# Fitting a minibinder to an F-BAR protein

How does a small protein grip a surface that is both oily and charged? The site considered here, on an F-BAR domain-containing protein from Euteleostomi, is largely helical and mixes hydrocarbon side chains with glutamines and charged groups. Covering hydrocarbon is generally favorable, but a polar group that gives up its water needs a partner in return.

The target sequence: MSTPSRFKKDKEIIAEYESQVKEIRAQLVEQQKCLEQQTEMRVQLLQDLQDFFRKKAEIETEYSRNLEKLAERFMAKTRSTKDHQQYKKDQNLLSPVNCWYLLLNQVRRESKDHATLSDIYLNNVIMRFMQISEDSTRMFKKVCAIIPSRVCLPVTTCP

The starting 87-residue minibinder: GPLTEEEKRNAALFAEGFRLRREAESGRISAEEAARRAYRAARDLGWSPEDAAALVYFIFAGSELDDRAYRVAEALEERDEERERRQ

Backbone model:
């Protein structure tokens, strides 16, 4: 009586196959939830990074502005006094008055450096984070459209 | 309901992808090798570069190896899309 034994094996093989497919579909649902949560966390982190560097750029701009005002005030004061006349006569680059002008010019260079740093934050760093955030969201939407259709999973509503 | 032949092939692809992920997490292969093999398996079934990369993103979601796998998938997608534009 080989037919009953063969029929029983065929039924067991089909049941194992159906169980494997059910397991895969359950894992795919879990992966879809996991990917959604990862994407949300990454997008939030990228938003926080943008906010952080936007605020840091504001700080750098204000520091730069205050350094420029400081240097300008003392440059103008010095140019209008006897110190300016001594600077012209001395022609010694290391004289006290010339060193004073060198220090004031260094502060102006430092001011420009901080203005440049602010510009880099606003135009380069923040823009890069925005691009990465958009790419992450686009990738998540692509996966949500592609993967469920390939295995007939429920489609996740993408925010 | 019974699965179509396409659905059977896709289920086998996902099972292989998760197997590759487990091997990478155990250290038997690198995350990069696992991602390359998963991507290639999808491409061999006729999936577009975009869809094959999406498979890798989906398989490795939740793994500590995800960024390494994603980088490979992005590189392979870009390479294949560039090749197809030149065709």
């Amino acid at each position: 009586m080989s037919t009953p034994s063969r029929f029983k094996k065929d039924k067991e093989i089909i049941a194992e196959y159906e169980s494997q497919v059910k397991e895969i579909r359950a894992q795919l649902v879990e992966q879809q939830k996991c990917l959604e949560q990862q994407t949300e966390m990454r997008v939030q982190l990228l938003q926080d990074l943008q906010d952080f560097f936007r605020k840091k750029a504001e700080i750098e701009t204000e520091y730069s502005r205050n350094l420029e005002k400081l240097a300008e005030r003392f440059m103008a004061k010095t140019r209008s006094t006897k110190d300016h006349q001594q600077y012209k006569k001395d022609q010694n680059l290391l004289s006290p008055v010339n060193c004073w002008y060198l220090l004031l010019n260094q502060v102006r260079r430092e001011s420009k450096d901080h203005a440049t740093l602010s510009d880099i934050y606003l135009n380069n760093v923040i823009m890069r984070f925005m691009q990465i955030s958009e790419d992450s969201t686009r990738m998540f939407k692509k996966v949500c459209a592609i993967i469920p259709s390939r295995v007939c999973l429920p489609v996740t509503t993408c925010p | 309901g019974p699965l179509t032949e396409e659905e059977k092939r896709n289920a086998a692809l996902f099972a292989e992808g998760f197997r590759l992920r487990r091997e990478a997490e155990s250290g038997r292969i690198s995350a990069e090798e696992a991602a390359r093999r998963a991507y290639r398996a999808a491409r061999d079934l006729g999936w577009s570069p975009e869809d094959a990369a999406a498979l890798v993103y989906f398989i490795f979601a939740g793994s500590e190896l995800d960024d390494r796998a994603y980088r490979v998938a992005e590189a392979l997608e870009e390479r294949d899309e560039e090749r197809e534009r030149r065709q």

All structures and changes in binding here come from computation, not measurement. Each trial makes a replacement in the incumbent, the best binder so far, and is judged against it.

1. Binder W47 sits in a loop and rests against target R150. How would you describe the impact of W47Y on binding? Result: Negligible, the prediction says. Tyrosine also lies against R150, so a smaller ring seems adequate. Binder D66 and D67 lose their salt bridges to target R42, and the incumbent stays.

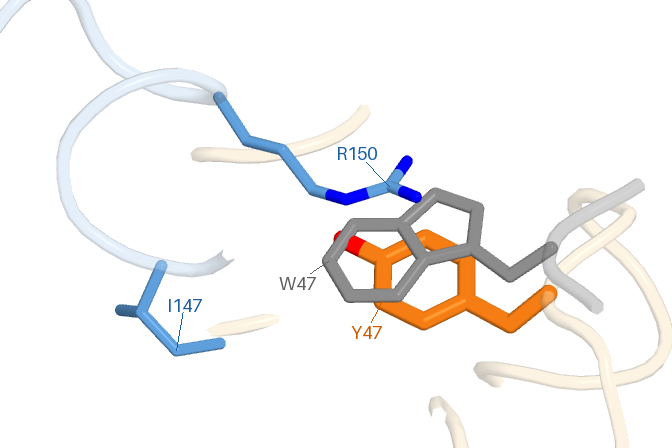
W47Y beside target I147 and R150, with the old side chain gray, the new one orange and target residues blue. Throughout, dashed lines are the polar contacts of just the one model drawn; some don't hold up in repeat predictions, and the text doesn't count them.

2. W47F exchanges the same tryptophan, beside target R150, for a ring with no polar atom. Should it be considered a gain-of-binding variant? Result: No, it is predicted to be neutral, and W47 stays. Phenylalanine keeps the contact, suggesting that tryptophan's ring nitrogen is dispensable. Binder D66 again loses its bridge to target R42.

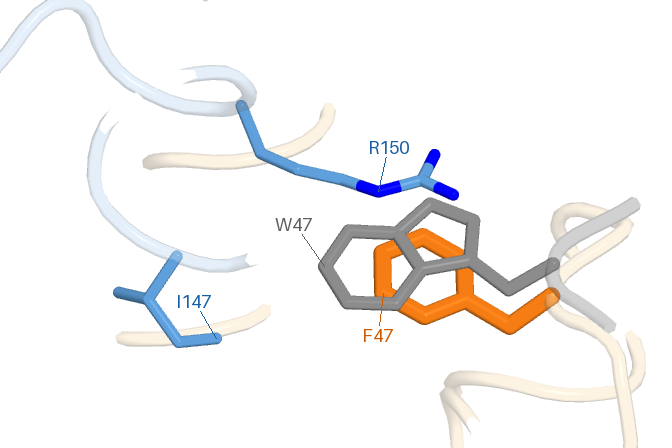
W47F with target I147 and R150.

3. Binder A54, in helix 3, touches target V143. Does A54Y push affinity up or down? Result: Neither direction, as modelled, so alanine remains. Tyrosine spreads across target M139, K142, V143 and I146. However, binder E50 and D51 stop nestling against K142 and I146, and binder D66 loses its hydrogen bond to target Q38, so gains and losses may cancel.

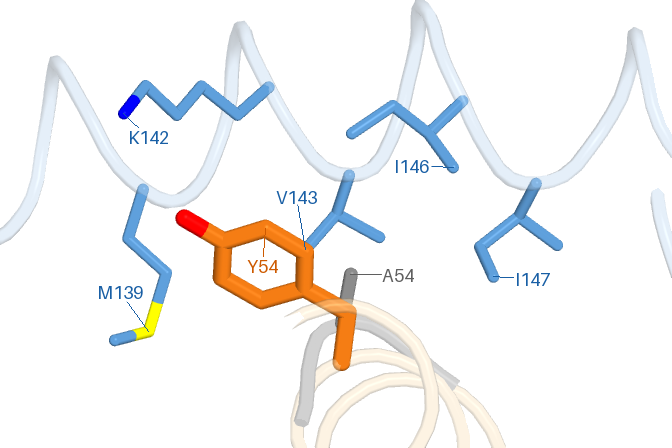
A54Y among target M139, K142, V143, I146 and I147.

4. Binder A11, in helix 1, only grazes target I24. Is A11Y likely to hurt the interaction? Result: No, it is predicted to help greatly, and this variant becomes the incumbent. Tyrosine settles against target V21, I24, R25 and V151 and hydrogen-bonds to R25. It probably fills space that alanine leaves empty, outweighing the loss of the salt bridges from binder D66 and D67 to target R42.

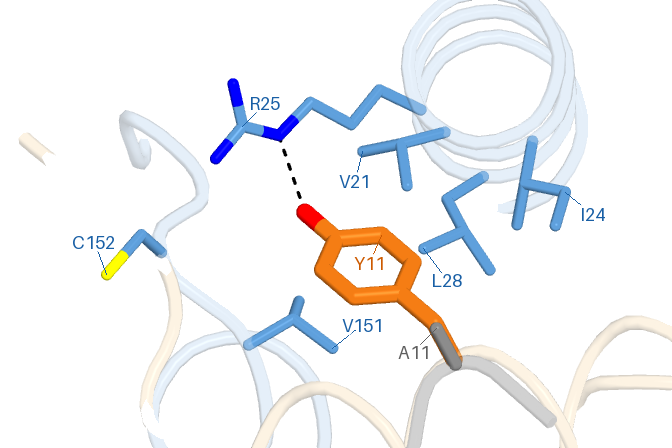
A11Y among target V21, I24, R25, L28, V151 and C152.

5. Binder D66, in helix 4, hydrogen-bonds to target Q38. Would D66Q be worth keeping for binding purposes? Result: Not especially; computed binding barely changes, and D66 stays. Glutamine also bonds to Q38, a role that apparently needs no charge. Binder A54 and Y57 pick up contacts with target I146 and V143, respectively.

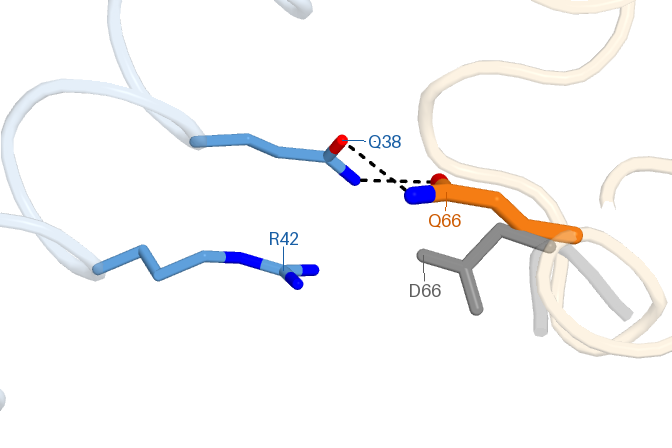
D66Q with target Q38 and R42.

6. W47E puts an acid in place of the binder ring that leans on target R150. Can it be regarded as beneficial for engaging the target? Result: No, it is predicted to be detrimental and is dropped. Glutamate forms a salt bridge with R150, and binder D66 and D67 regain theirs with target R42. Since tryptophan, tyrosine and phenylalanine all serve here, a flat ring against arginine seems more valuable than an opposite charge.

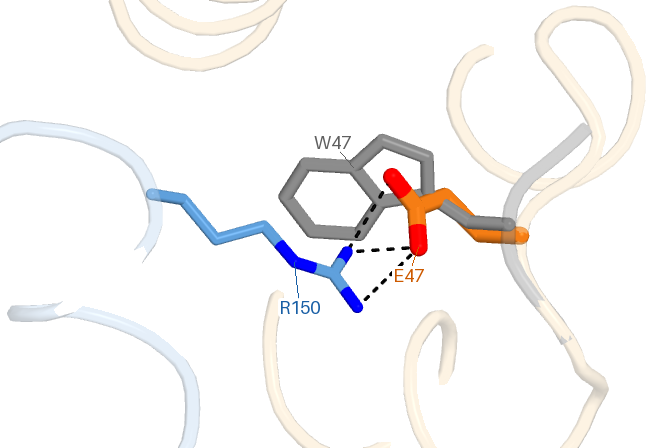
W47E with target R150.

7. Binder Y57, in helix 3, lies against target M139. What impact would you expect from Y57R? Result: Most likely a negligible one on predicted binding, so Y57 remains. Arginine touches target M139 and V143, and the hydrocarbon part of its side chain may stand in for the ring.

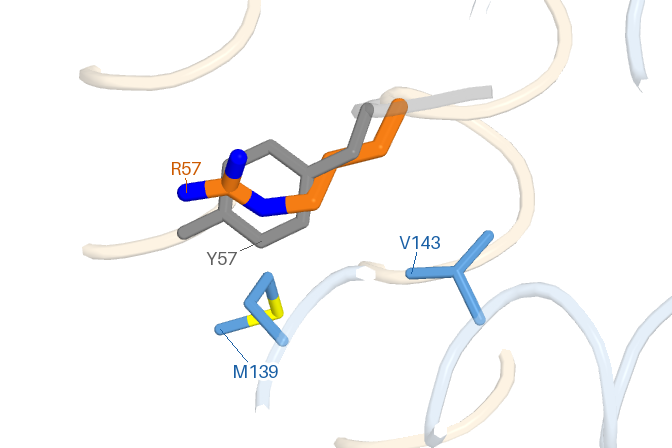
Y57R with target M139 and V143.

8. Binder A15, in helix 1, contacts target I24. Does A15M count as a gain-of-binding variant? Result: No, modelled binding is about level, and alanine stays. The longer methionine still meets only I24, which may be why it adds little. Elsewhere, binder Y57 reaches target V143, and binder D66 and D67 pair with target R42, without evident benefit.

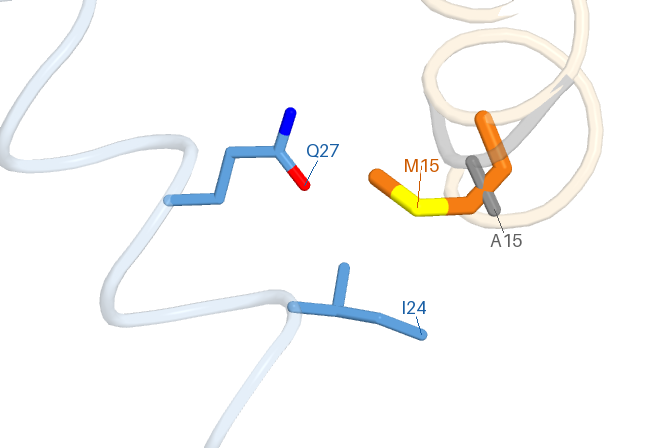
A15M with target I24 and Q27.

9. Binder L3, in the opening loop, touches target Y17 and V21. In your opinion, does L3F move affinity up or down? Result: Neither, it seems from the prediction, and the incumbent stands. Phenylalanine keeps Y17 but lets go of V21, suggesting that the exact fit here matters little.

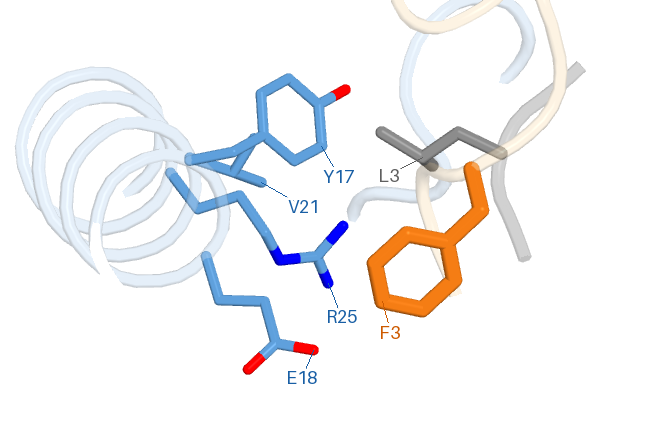
L3F with target Y17, E18, V21 and R25.

10. Binder N10, in helix 1, rests on target R150 and hydrogen-bonds to its backbone. Would you expect N10Y to hurt the interaction? Result: Yes, predicted binding suffers, so N10 stays. Tyrosine loses the hydrogen bond and lies against target P148 instead. Binder E7 gains a salt bridge to R150, but binder W47 and D51 lose their hold on that arginine, and binder F14 parts from target V151. The small amide may help organize this whole region.

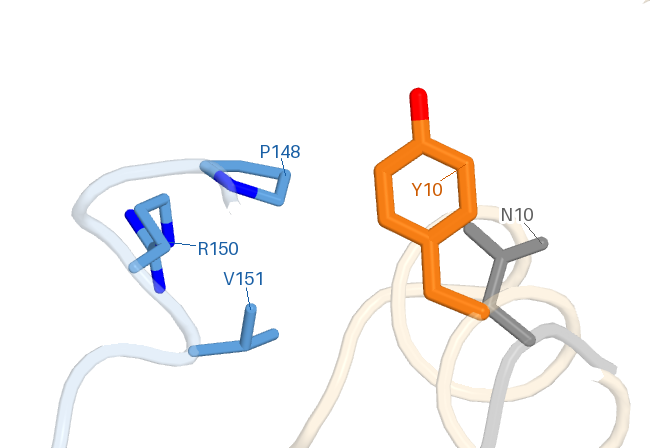
N10Y with target P148, R150 and V151.

11. Binder A61, in a loop, touches target L35 and hydrogen-bonds through its backbone to target Q31. If A61V were adopted, would it earn its place? Result: Not especially; predicted binding hardly moves, and it is set aside. Valine keeps both interactions and adds target C34. Binder A54 gains contact with target K142 while binder D66 loses its bond to target Q38, perhaps an even trade.

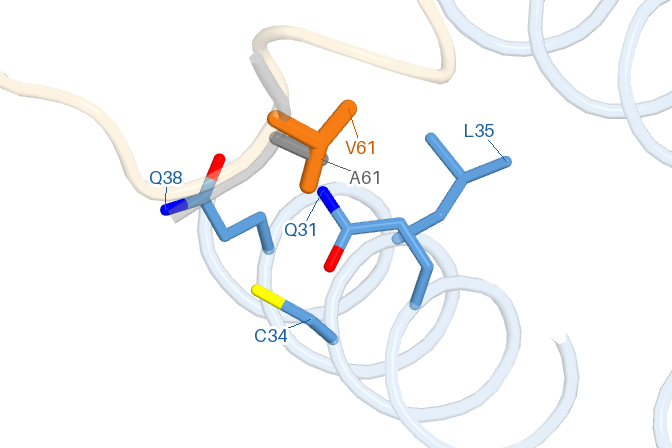
A61V with target Q31, C34, L35 and Q38.

12. Binder E7, in helix 1, only brushes target R150, V151 and C152. Is E7D beneficial for engaging the target? Result: No, it is computed to be inconsequential, and E7 stays. The shorter aspartate has no lasting target contact, but there is probably little to lose. Binder Y57 gains contact with target V143, and binder D66 bridges to target R42.

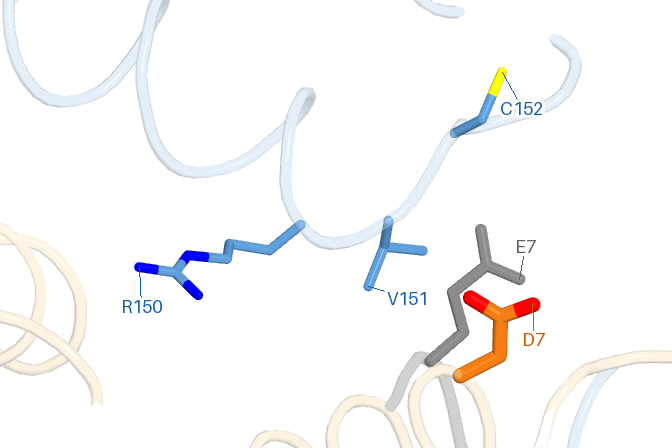
E7D with target R150, V151 and C152.

13. Binder D51, in helix 3, forms a salt bridge with target R150. How would you describe the effect of D51L on binding? Result: Negative, according to the prediction, so D51 remains. Leucine touches target I146 but cannot pair with a charge. Binder N10 loses its grip on R150, which now meets binder G1, P2 and L3, and binder Y11 loses target V151. Aspartate may hold the arginine where its other partners can use it.

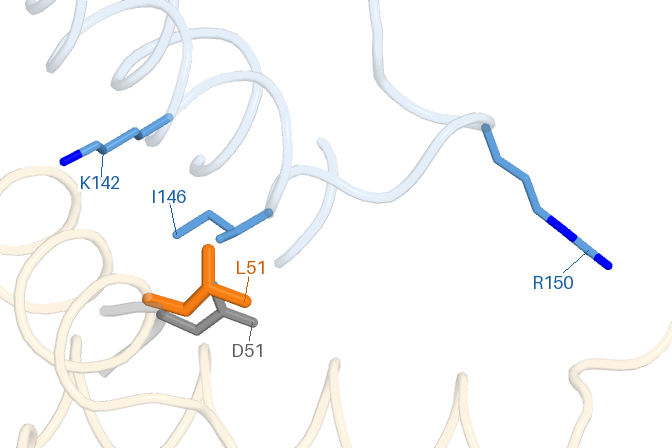
D51L with target K142, I146 and R150.

14. Binder I59, in helix 3, hydrogen-bonds through its backbone to target Q31. Should I59R be considered a gain-of-binding variant? Result: No, it loses predicted binding and is discarded. The backbone bond persists, so the contacts do not explain the loss. One possibility is that isoleucine supports the binder's own fold.

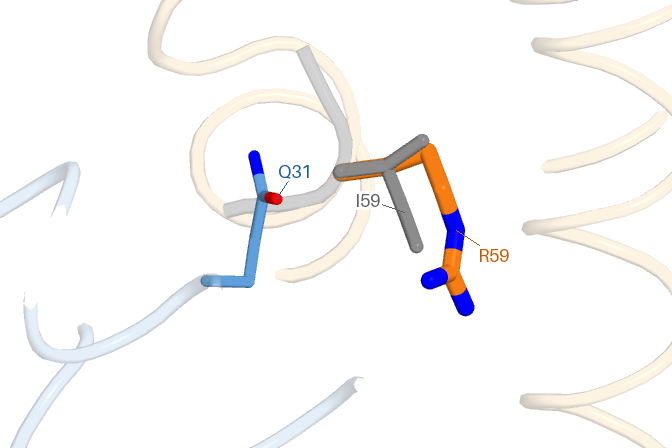
I59R with target Q31.

15. Binder Y11 lies against target V21, I24, R25 and V151, with a hydrogen bond to R25. Which way does Y11M push affinity? Result: Neither way appreciably, as modelled, so tyrosine is carried on. Methionine keeps V21, I24 and V151 but gives up R25. Taken with alanine's much poorer showing, this suggests that hydrophobic bulk matters more here than the hydrogen bond.

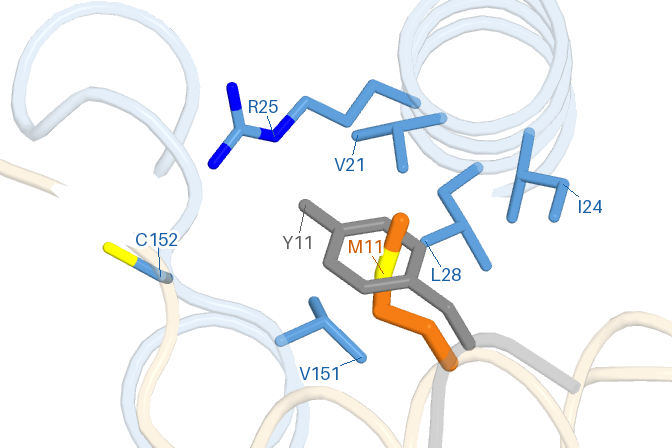
Y11M among target V21, I24, R25, L28, V151 and C152.

16. Binder E74, in helix 4, makes no consistent contact with the target. Is E74R likely to harm the interaction? Result: No, it is predicted to help, and this variant becomes the incumbent. Arginine lies against target D135 and forms a salt bridge with it, despite the like charge of target R138 nearby. Binder E50 and D51 gain bridges to target R138 and K142, respectively, and binder A53 meets target M139. Better charge matching across this patch is the likely reason.

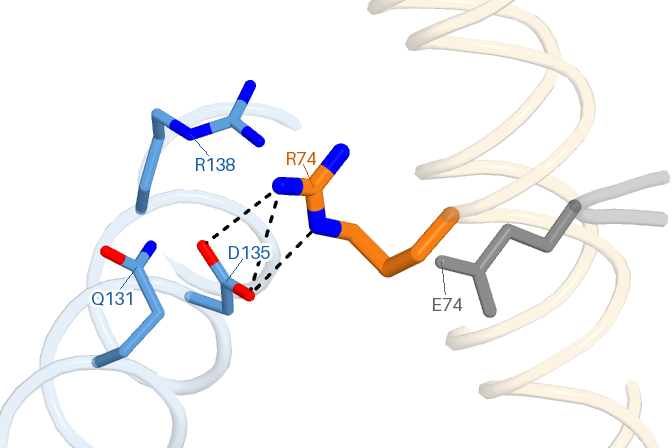
E74R with target Q131, D135 and R138.

17. E7Q removes the charge from the binder glutamate that skims target R150, V151 and C152. Can it be regarded as beneficial? Result: No, its predicted effect is inconsequential, and the incumbent stands. Glutamine makes only glancing contact with R150 and C152. Together with E7D, this suggests that neither length nor charge is critical here.

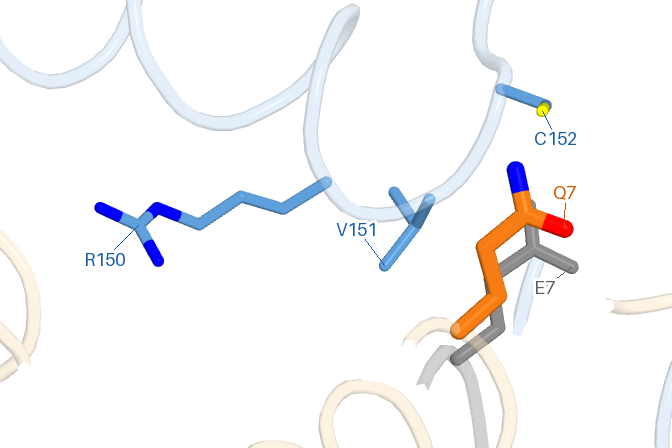
E7Q with target R150, V151 and C152.

The best design of the series carries A11Y and E74R. It ranks far above the start in predicted binding, and its interface is modelled with confidence.

Its sequence: GPLTEEEKRNYALFAEGFRLRREAESGRISAEEAARRAYRAARDLGWSPEDAAALVYFIFAGSELDDRAYRVARALEERDEERERRQ

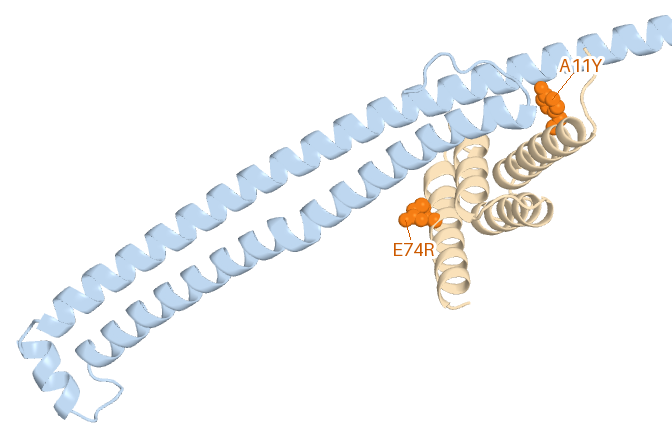
The whole final complex, with the target pale blue, the binder pale orange and the side chains from A11Y and E74R as orange spheres.

What, then, does this target want from a binder? The predictions favor a large hydrophobic side chain at binder position 11, tyrosine or methionine, against target V21, I24 and V151. Binder F14, F18 and F58 extend the nonpolar contact around target L28, while the backbone at binder positions 58, 59 and 61 bonds to target Q31, although no trial tests those phenylalanines.

Around target R150, the predictions favor an aromatic ring at binder position 47, asparagine at 10 to bond to the arginine's backbone, and aspartate at 51 to meet its charge. Near target D135, they favor arginine over glutamate at binder position 74.

The replacements to avoid, on this computed evidence, are glutamate at 47, tyrosine at 10, leucine at 51 and arginine at 59. Binder positions 3, 7, 15, 54, 57, 61 and 66 tolerate the replacements tried without clear gain, and salt bridges to target R42 come and go without tracking the outcome. A new contact is best judged together with whatever it displaces.